Client: We are designing a nanobody, 117 residues long, against a DUF2922 domain-containing protein from Bacillaceae. The two chains are these.
Target: MAKVLELNFQAQDGTANVSIRNPKEPIDPVQVKAAMEQIIAANVLYSTKGELTGVIGARIIDRNTQEIEL
Starting binder: EVQLVESGGGLVQPGGSLRLSCVGSGRFTDGYSLGWYRQAPGQEPEFLARILALDLTFYADSVKGRFTISRDLAKSTVYLQMDYLKPEDTAVYYCNAYNVRRKSEAWGQGTQVTVSS

Co-folded model of the target and the binder:
Amino acid sequence: MAKVLELNFQAQDGTANVSIRNPKEPIDPVQVKAAMEQIIAANVLYSTKGELTGVIGARIIDRNTQEIEL
Amino acid sequence: EVQLVESGGGLVQPGGSLRLSCVGSGRFTDGYSLGWYRQAPGQEPEFLARILALDLTFYADSVKGRFTISRDLAKSTVYLQMDYLKPEDTAVYYCNAYNVRRKSEAWGQGTQVTVSS
Repeated sequence: MAKVLELNFQAQDGTANVSIRNPKEPIDPVQVKAAMEQIIAANVLYSTKGELTGVIGARIIDRNTQEIEL
Repeated sequence: EVQLVESGGGLVQPGGSLRLSCVGSGRFTDGYSLGWYRQAPGQEPEFLARILALDLTFYADSVKGRFTISRDLAKSTVYLQMDYLKPEDTAVYYCNAYNVRRKSEAWGQGTQVTVSS
């Protein structure tokens, strides 16, 4: 199973996200917010929606699949 | 205020490797964004790599796949591993630390890297 930490940002023309595969656990919300603020300040990501302007939120996505044999 | 000192530069043949280190005078907490830049004579400064909280890394396209940024917070040190060096990598290399909440930025004095056959 692979977990993804998804960081969601406000951008000039919409929203944008950054996904981190297999994040190191446990996930510290303080460090997540720090990383998001640093991404905005460093302006290291360019999206089709323009520059990042704010933090919307973050979530962990944990996808599991089970094959149904037909 | 953090003060930064780079080391590890020098003369290397094309195809060779170097590891740069940058030691800070205070602790590098997750509040600091840490980066590497370079400037060749007569050129604009160039962003190379940056490491953030959660060990998130970002690279310029010109060095992606050849350079690796890392950090050791216990040693207040950020590293740049440079592999398969080319003459075009010849420059003075600078480390940078930025704390968003303190609005505090520091630069090292730079270390010369020369790639020449």
Where does the binder sit?

Consultant: Mostly on the target's helical face, around Q31, V32, A34, A35, E37, Q38, I39, A41 and A42. Strand residues L5, L7 and I20 and loop residues K24, P26, V44, L45 and Y46 complete the site. It is largely greasy, with polar Q31 and Q38 and charged K24 and E37 among the apolar residues. On the binder, CDR2 supplies L52, A53, L54, L56 and F58, CDR1 supplies D30 and S33, and CDR3 supplies V100 and R101. Numbers simply count along each chain; they are not an antibody scheme. Every structure here, and every gain, loss or tie, is a computed estimate, not a measurement.

Client: First trial: L to I at position 56, F to W at 58 and Y to D at 98. In the reference, L56 lies on the target's I20, F58 covers I39, V44 and L45, and Y98 just grazes A41. Good idea or bad idea for binding?

Consultant: Neither, really; predicted binding holds steady, and the reference stays. I56 and W58 keep their predecessors' contacts, while D98 loses its slight one. That fits swaps of like for like: one aliphatic for another, one aromatic for another.

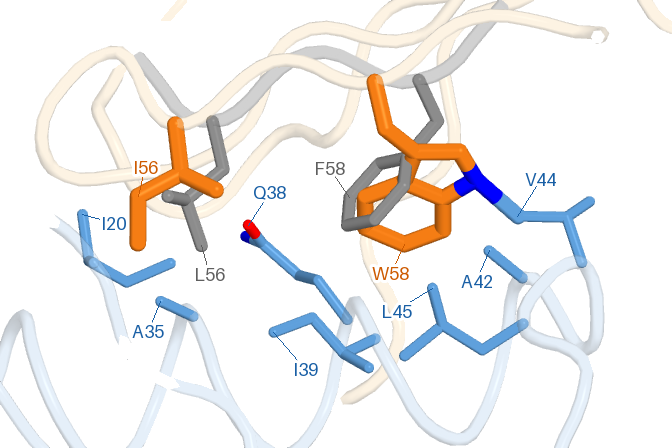
F58W and L56I in close-up, old side chains in gray, new ones in orange, and target residues I20, A35, Q38, I39, A42, V44 and L45 in blue. Dashes in these pictures mark polar contacts in a single prediction; the text counts only contacts that most of the models share.

Client: Next, D to E at position 30, L to F at 52 and F to W at 58. D30 hydrogen-bonds the target's Q31 and, through its backbone, Q38; L52 touches Q38 and I39; F58 is as before. Is this trio an upgrade over the reference?

Consultant: Yes, a predicted upgrade, and it becomes the new reference. F52 reaches A42 as well as Q38 and I39, and W58 gains a hydrogen bond to the backbone of V44. E30 keeps its backbone bond to Q38 but not the one to Q31, and R101 loses its salt bridge with E37. The broader aromatic surface at 52 probably helps, though the three mutations share the credit.

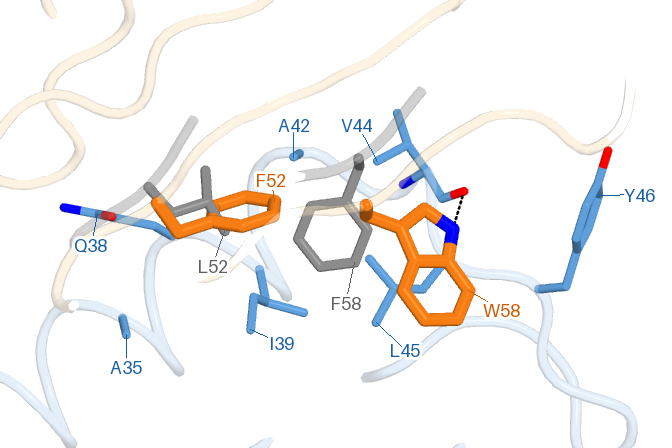
L52F and F58W beside target residues A35, Q38, I39, A42, V44, L45 and Y46.

Client: Now Y to F at position 32 and L to I at 56. Y32 only brushes the target's Q38, and L56 still rests on I20. Is it correct to say this variant outperforms the reference?

Consultant: Correct, by prediction; it is carried forward. F32 and I56 touch just what their predecessors touched. Nearby, D55 now meets the target's K24, a natural match of opposite charges, while W58 gives up its bond to V44. The contacts don't show which mutation matters more.

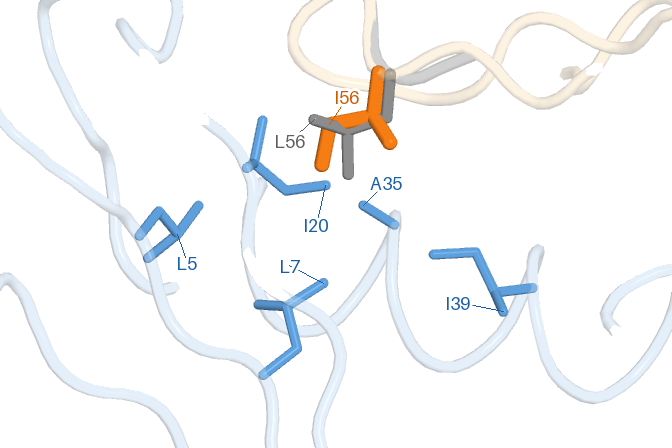
L56I beside target residues L5, L7, I20, A35 and I39.

Client: Then F to K at position 52, W to Q at 58 and V to K at 100. F52 covers the target's Q38, I39 and A42, W58 covers V44 and L45, and V100 touches Q38. Is predicted binding lower or higher?

Consultant: Much lower, so the reference stays. The model finds no docked arrangement it trusts, so there are no new contacts to read. A likely reason is that charged and polar side chains replace greasy ones against an apolar surface.

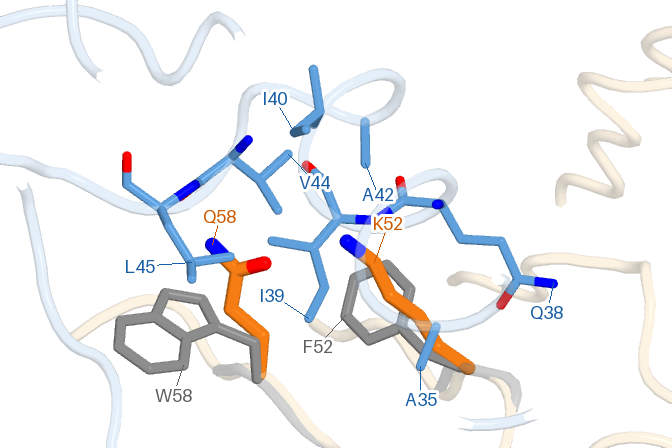
F52K and W58Q, laid onto the earlier design's pose, with target residues A35, Q38, I39, I40, A42, V44 and L45.

Client: G to D at position 31 and R to K at 101. G31 offers a backbone hydrogen bond to the target's Q38, and R101 now has no steady contact. Does this sacrifice binding strength?

Consultant: Yes, some strength is predicted to be lost, and the reference is unchanged. D31 only skims Q38, its backbone bond gone, and K101 touches nothing steadily. The missing bond is the likeliest reason.

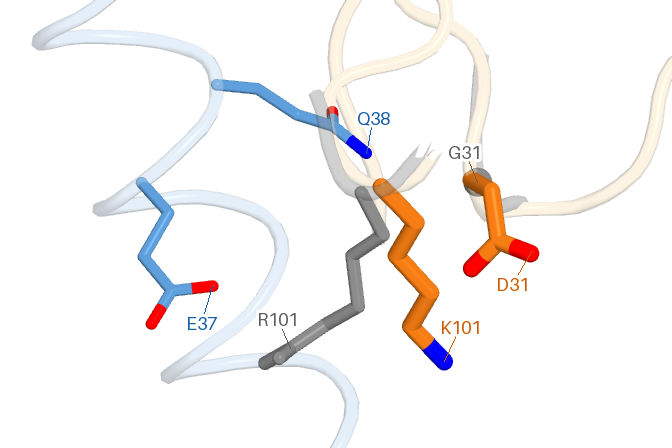
G31D and R101K beside target residues E37 and Q38.

Client: Four together: E to F at position 30, S to D at 33, A to I at 53 and Y to S at 98. E30 touches the target's Q31 and bonds Q38 through its backbone. S33 touches Q38, A53 touches A35 and has its own backbone bond to Q38, and Y98 lies on A41. Briefly, the effect on binding?

Consultant: Impairs it, by prediction; the reference stands. I53 reaches more of the helix, adding Q31 and A34, and D33 still meets Q38. But F30 loses Q31 and the backbone bond, S98 loses A41, and D55 no longer packs against K24. Apolar phenylalanine is probably a poor partner for polar Q31, but the blame can't be divided among four mutations.

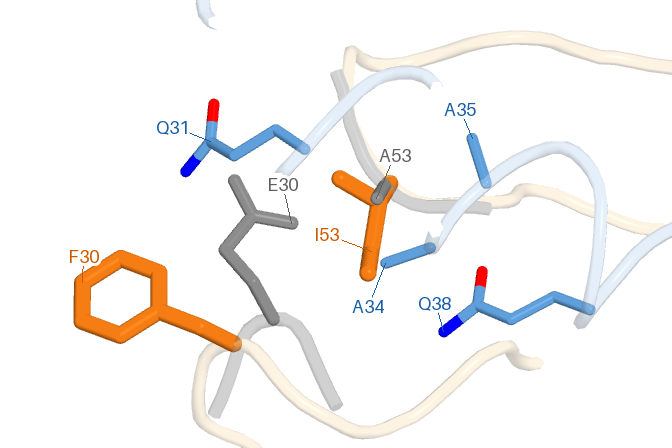
A53I and E30F beside target residues Q31, A34, A35 and Q38.

Client: E to Y at position 30 with W to S at 58. E30 has the contacts just described, and W58 covers the target's V44 and L45. Good idea or bad idea?

Consultant: Bad idea; binding is predicted to drop, and the reference remains. Y30 keeps both of E30's contacts, but S58 reaches nothing, and D55 loses its salt bridge with K24. Small, polar serine probably can't cover the greasy patch at V44 and L45.

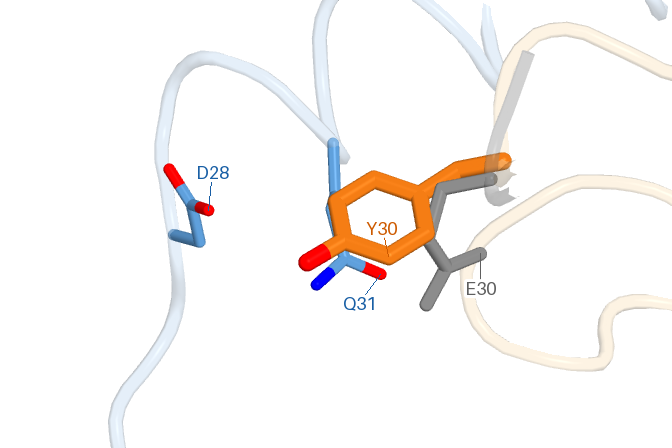
E30Y beside target residues D28 and Q31.

Client: S to D at position 33 and L to S at 54. S33 touches the target's Q38, and L54 lies over Q31 and V32. Is that an upgrade?

Consultant: No, it's a large predicted downgrade, and the reference holds. No reliable pose emerges. S33D was in the earlier four-mutation variant, which still docked, so suspicion falls more on L54S, which trades a greasy side chain for a small polar one.

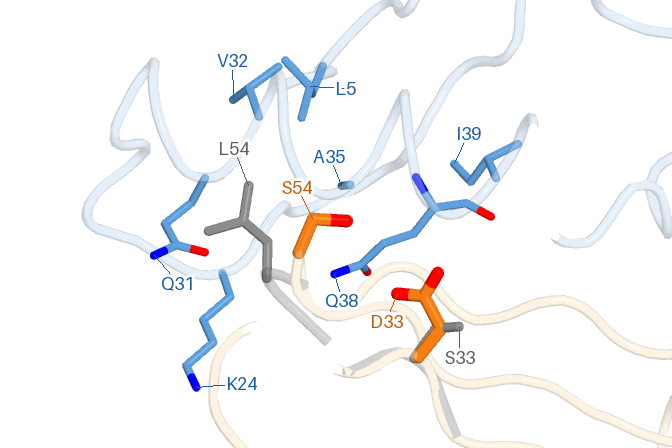
L54S and S33D, laid onto the earlier design's pose, with target residues L5, K24, Q31, V32, A35, Q38 and I39.

Client: G to D at position 31 again, now with I to P at 56. G31 gives its backbone bond to the target's Q38, and I56 sits on I20. Does this variant outperform the reference?

Consultant: Incorrect to say so; it is predicted to underperform badly, and the reference stays. The binder's placement can't be modelled with confidence. G31D with R101K cost less and still docked, so the proline is the likelier culprit, perhaps because it stiffens the loop's backbone.

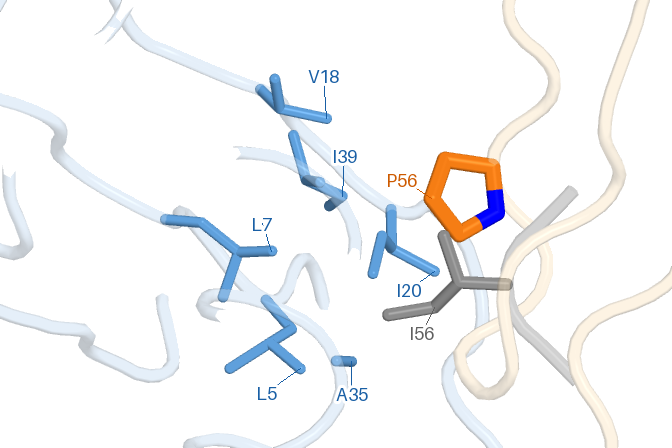
I56P beside target residues L5, L7, V18, I20, A35 and I39.

Client: L to T at position 54, I to W at 56 and W to Y at 58. L54 covers the target's Q31 and V32, I56 covers I20, and W58 covers V44 and L45. Higher or lower?

Consultant: Far lower, by prediction; the reference is kept. W56 touches eight target residues, among them L5, I20, K24 and V32, but the whole pose shifts. Y58 moves to V18 and I39, T54 keeps only Q31, and the CDR1 backbone bonds to Q38 vanish. Tryptophan's bulk may force the move, and its many contacts don't make up for it.

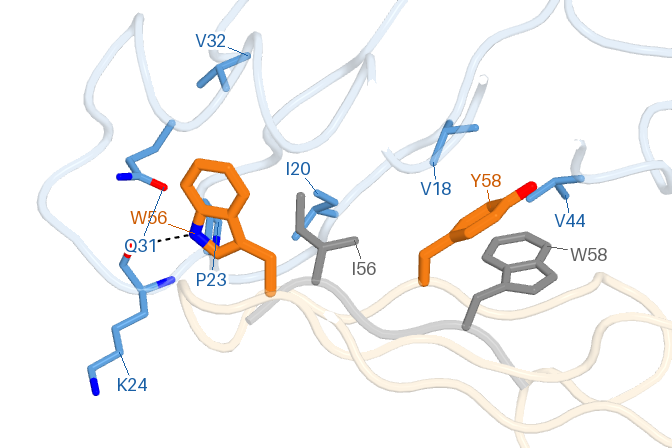
I56W and W58Y beside target residues V18, I20, P23, K24, Q31, V32 and V44.

Client: F to L at position 52 and L to P at 54. F52 covers the target's Q38, I39 and A42; L54 covers Q31 and V32. Does that sacrifice strength?

Consultant: Yes, a great deal is predicted to go, and the reference stays. The model can't place this variant convincingly. The starting design docked with leucine at 52, so L54P is the stronger suspect, again perhaps through a stiffened backbone.

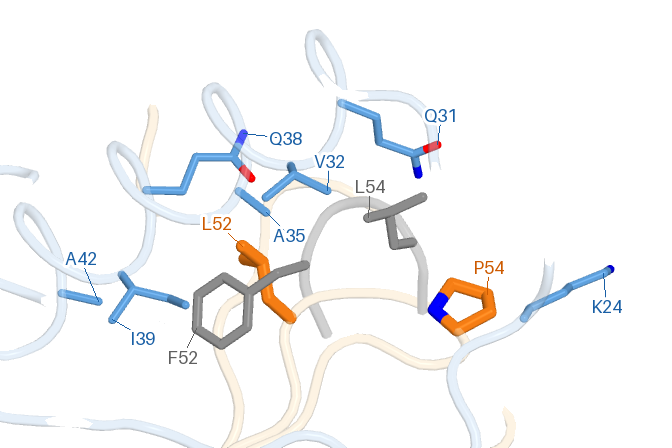
F52L and L54P beside target residues K24, Q31, V32, A35, Q38, I39 and A42.

Client: S to G at position 33, D to P at 55, V to L at 100 and R to L at 101. S33 and V100 touch the target's Q38, D55 has a salt bridge with K24, and R101 touches nothing steadily. Briefly, the effect?

Consultant: Impairs binding severely, by prediction; no change of reference. Again there is no dependable pose. Losing D55's negative charge opposite K24 is a plausible cause, but nothing separates the four.

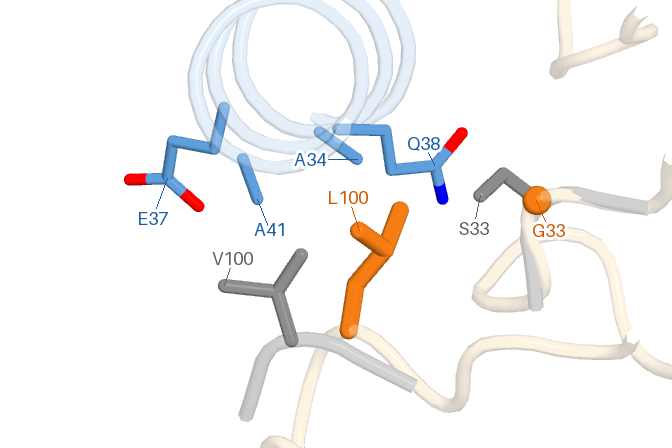
V100L and S33G, laid onto the earlier design's pose, with target residues A34, E37, Q38 and A41.

Client: G to D at position 31 and R to K at 101 return, joined by W to Y at 58 and Y to D at 98. G31 has its backbone bond to the target's Q38, W58 covers V44 and L45, Y98 lies on A41, and R101 is idle. Good idea or bad idea?

Consultant: Good idea; predicted affinity rises, and this is the new reference. Y58 still covers V44 and L45, and its side chain adds a hydrogen bond to the backbone of Y46. D31 keeps the backbone bond this time, F52 gains L45, and V100 gains A41, which D98 now barely meets. G31D and R101K did worse without the other two, so W58Y and Y98D together seem to make the difference. Tyrosine's mix of aromatic ring and polar hydroxyl suits the spot.

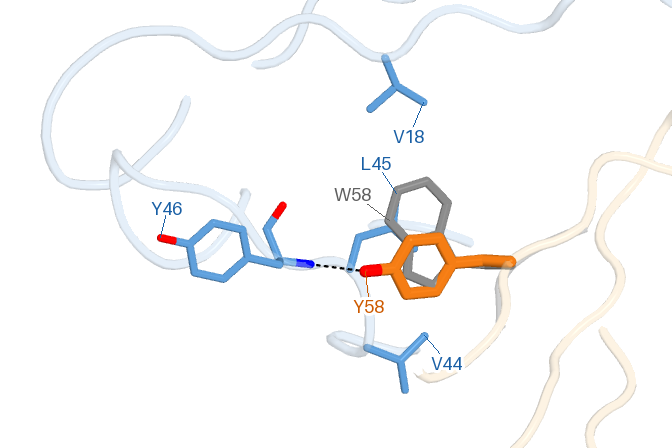
W58Y beside target residues V18, V44, L45 and Y46.

Client: F to Y at position 32, F to L at 52 and Y to F at 58. F32 grazes the target's Q38, F52 covers Q38, I39, A42 and L45, and Y58 has the contacts you just gave. Is it an upgrade?

Consultant: No, a steep predicted downgrade; the reference stays. L52 keeps Q38 and I39 but loses A42 and L45. F58 holds V44 and L45 and adds V18 and I39, yet has no hydroxyl to bond Y46. The smaller side chain at 52 and the lost bond at 58 probably both count.

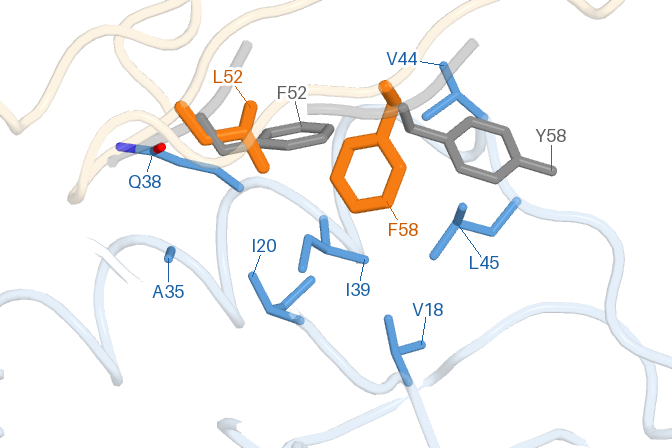
F52L and Y58F beside target residues V18, I20, A35, Q38, I39, V44 and L45.

Client: F to N at position 32, F to M at 52, A to Q at 53 and I to F at 56. F32 and F52 are as before, A53 touches the target's A35 and bonds Q38 through its backbone, and I56 sits on I20. Does this outperform the reference?

Consultant: Incorrect; it is predicted to fall far short, and the reference stands. No trustworthy docking comes out. Glutamine may put unwelcome polar bulk against A35, but any of the four could contribute.

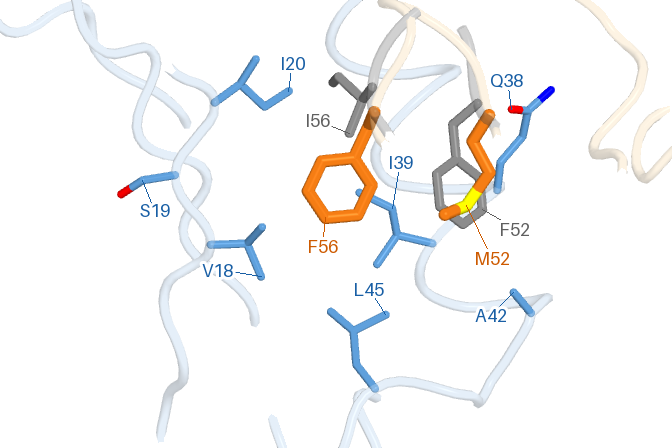
F52M and I56F beside target residues V18, S19, I20, Q38, I39, A42 and L45.

Client: F to L at position 32, R to H at 50, D to Y at 55 and I to E at 56. F32 and R50 make only marginal contact, with the target's Q38 and A42. D55 pairs with K24, and I56 covers I20. Lower or higher?

Consultant: Much lower, by prediction, so the reference is unchanged. The model offers no pose worth reading. A charged glutamate facing greasy I20 is a likely problem, though the loss of D55 may matter too.

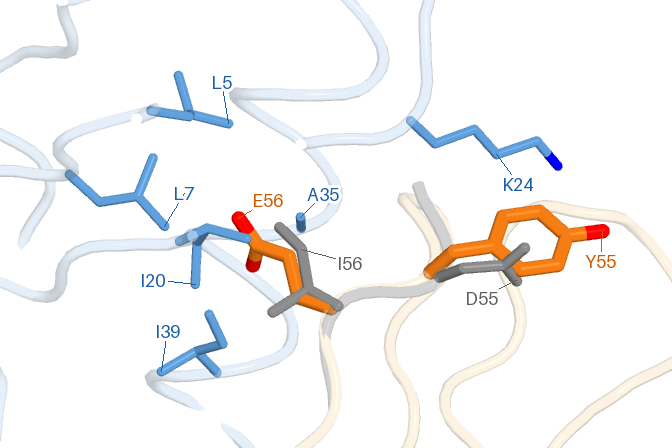
I56E and D55Y, laid onto the earlier design's pose, with target residues L5, L7, I20, K24, A35 and I39.

Client: F to S at position 32 and I to V at 56. F32 brushes the target's Q38; I56 rests on I20. Does this sacrifice strength?

Consultant: Yes, some is predicted to be lost, and the reference stays. S32 and V56 keep the old contacts, and A53 adds A34. But D31 loses its backbone bond to Q38, and D55 no longer packs on K24. Those losses may explain the drop, but not which mutation causes it.

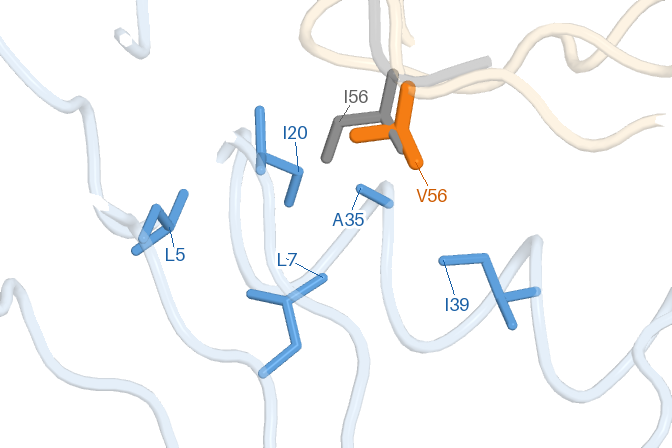
I56V beside target residues L5, L7, I20, A35 and I39.

Client: So which design comes out best?

Consultant: The one set by W58Y, Y98D, G31D and R101K on top of the earlier gains. It is predicted to bind far better than the start, with a confidently modelled interface, though real binding remains untested.
Best design: EVQLVESGGGLVQPGGSLRLSCVGSGRFTEDFSLGWYRQAPGQEPEFLARIFALDITYYADSVKGRFTISRDLAKSTVYLQMDYLKPEDTAVYYCNADNVKRKSEAWGQGTQVTVSS

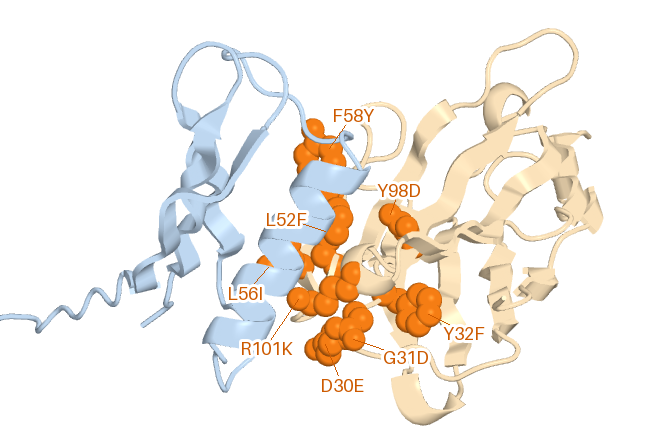
The whole complex, target in pale blue and binder in pale orange, with side chains that differ from the start as orange spheres.

Client: What does this target want from a binder?

Consultant: The predictions favor a mostly greasy CDR2 with a few well-placed polar contacts. At position 58 they favor an aromatic over the target's V44 and L45, with tyrosine adding the bond to Y46; serine and glutamine appear only in losing variants. At 52, phenylalanine suits Q38, I39, A42 and L45. Leucine at 54 covers Q31 and V32, and every replacement tried came in a losing set. At 56, isoleucine fits I20; proline, glutamate and the large aromatics all sit in variants that fare far worse.

Around these, D55 answers K24's positive charge, A53 stays small against A35, and S33 and V100 meet Q38. E30 and D31 add backbone bonds to Q38, though aspartate at 31 did well only in the set with W58Y and Y98D. Positions 98 and 101 carry little of the final interface.

What to avoid is charge or small polar groups on the greasy patches, proline in CDR2, and bulk that shifts the pose, however many contacts it brings. Most of these mutations were tried in groups, so the lessons about single positions remain provisional.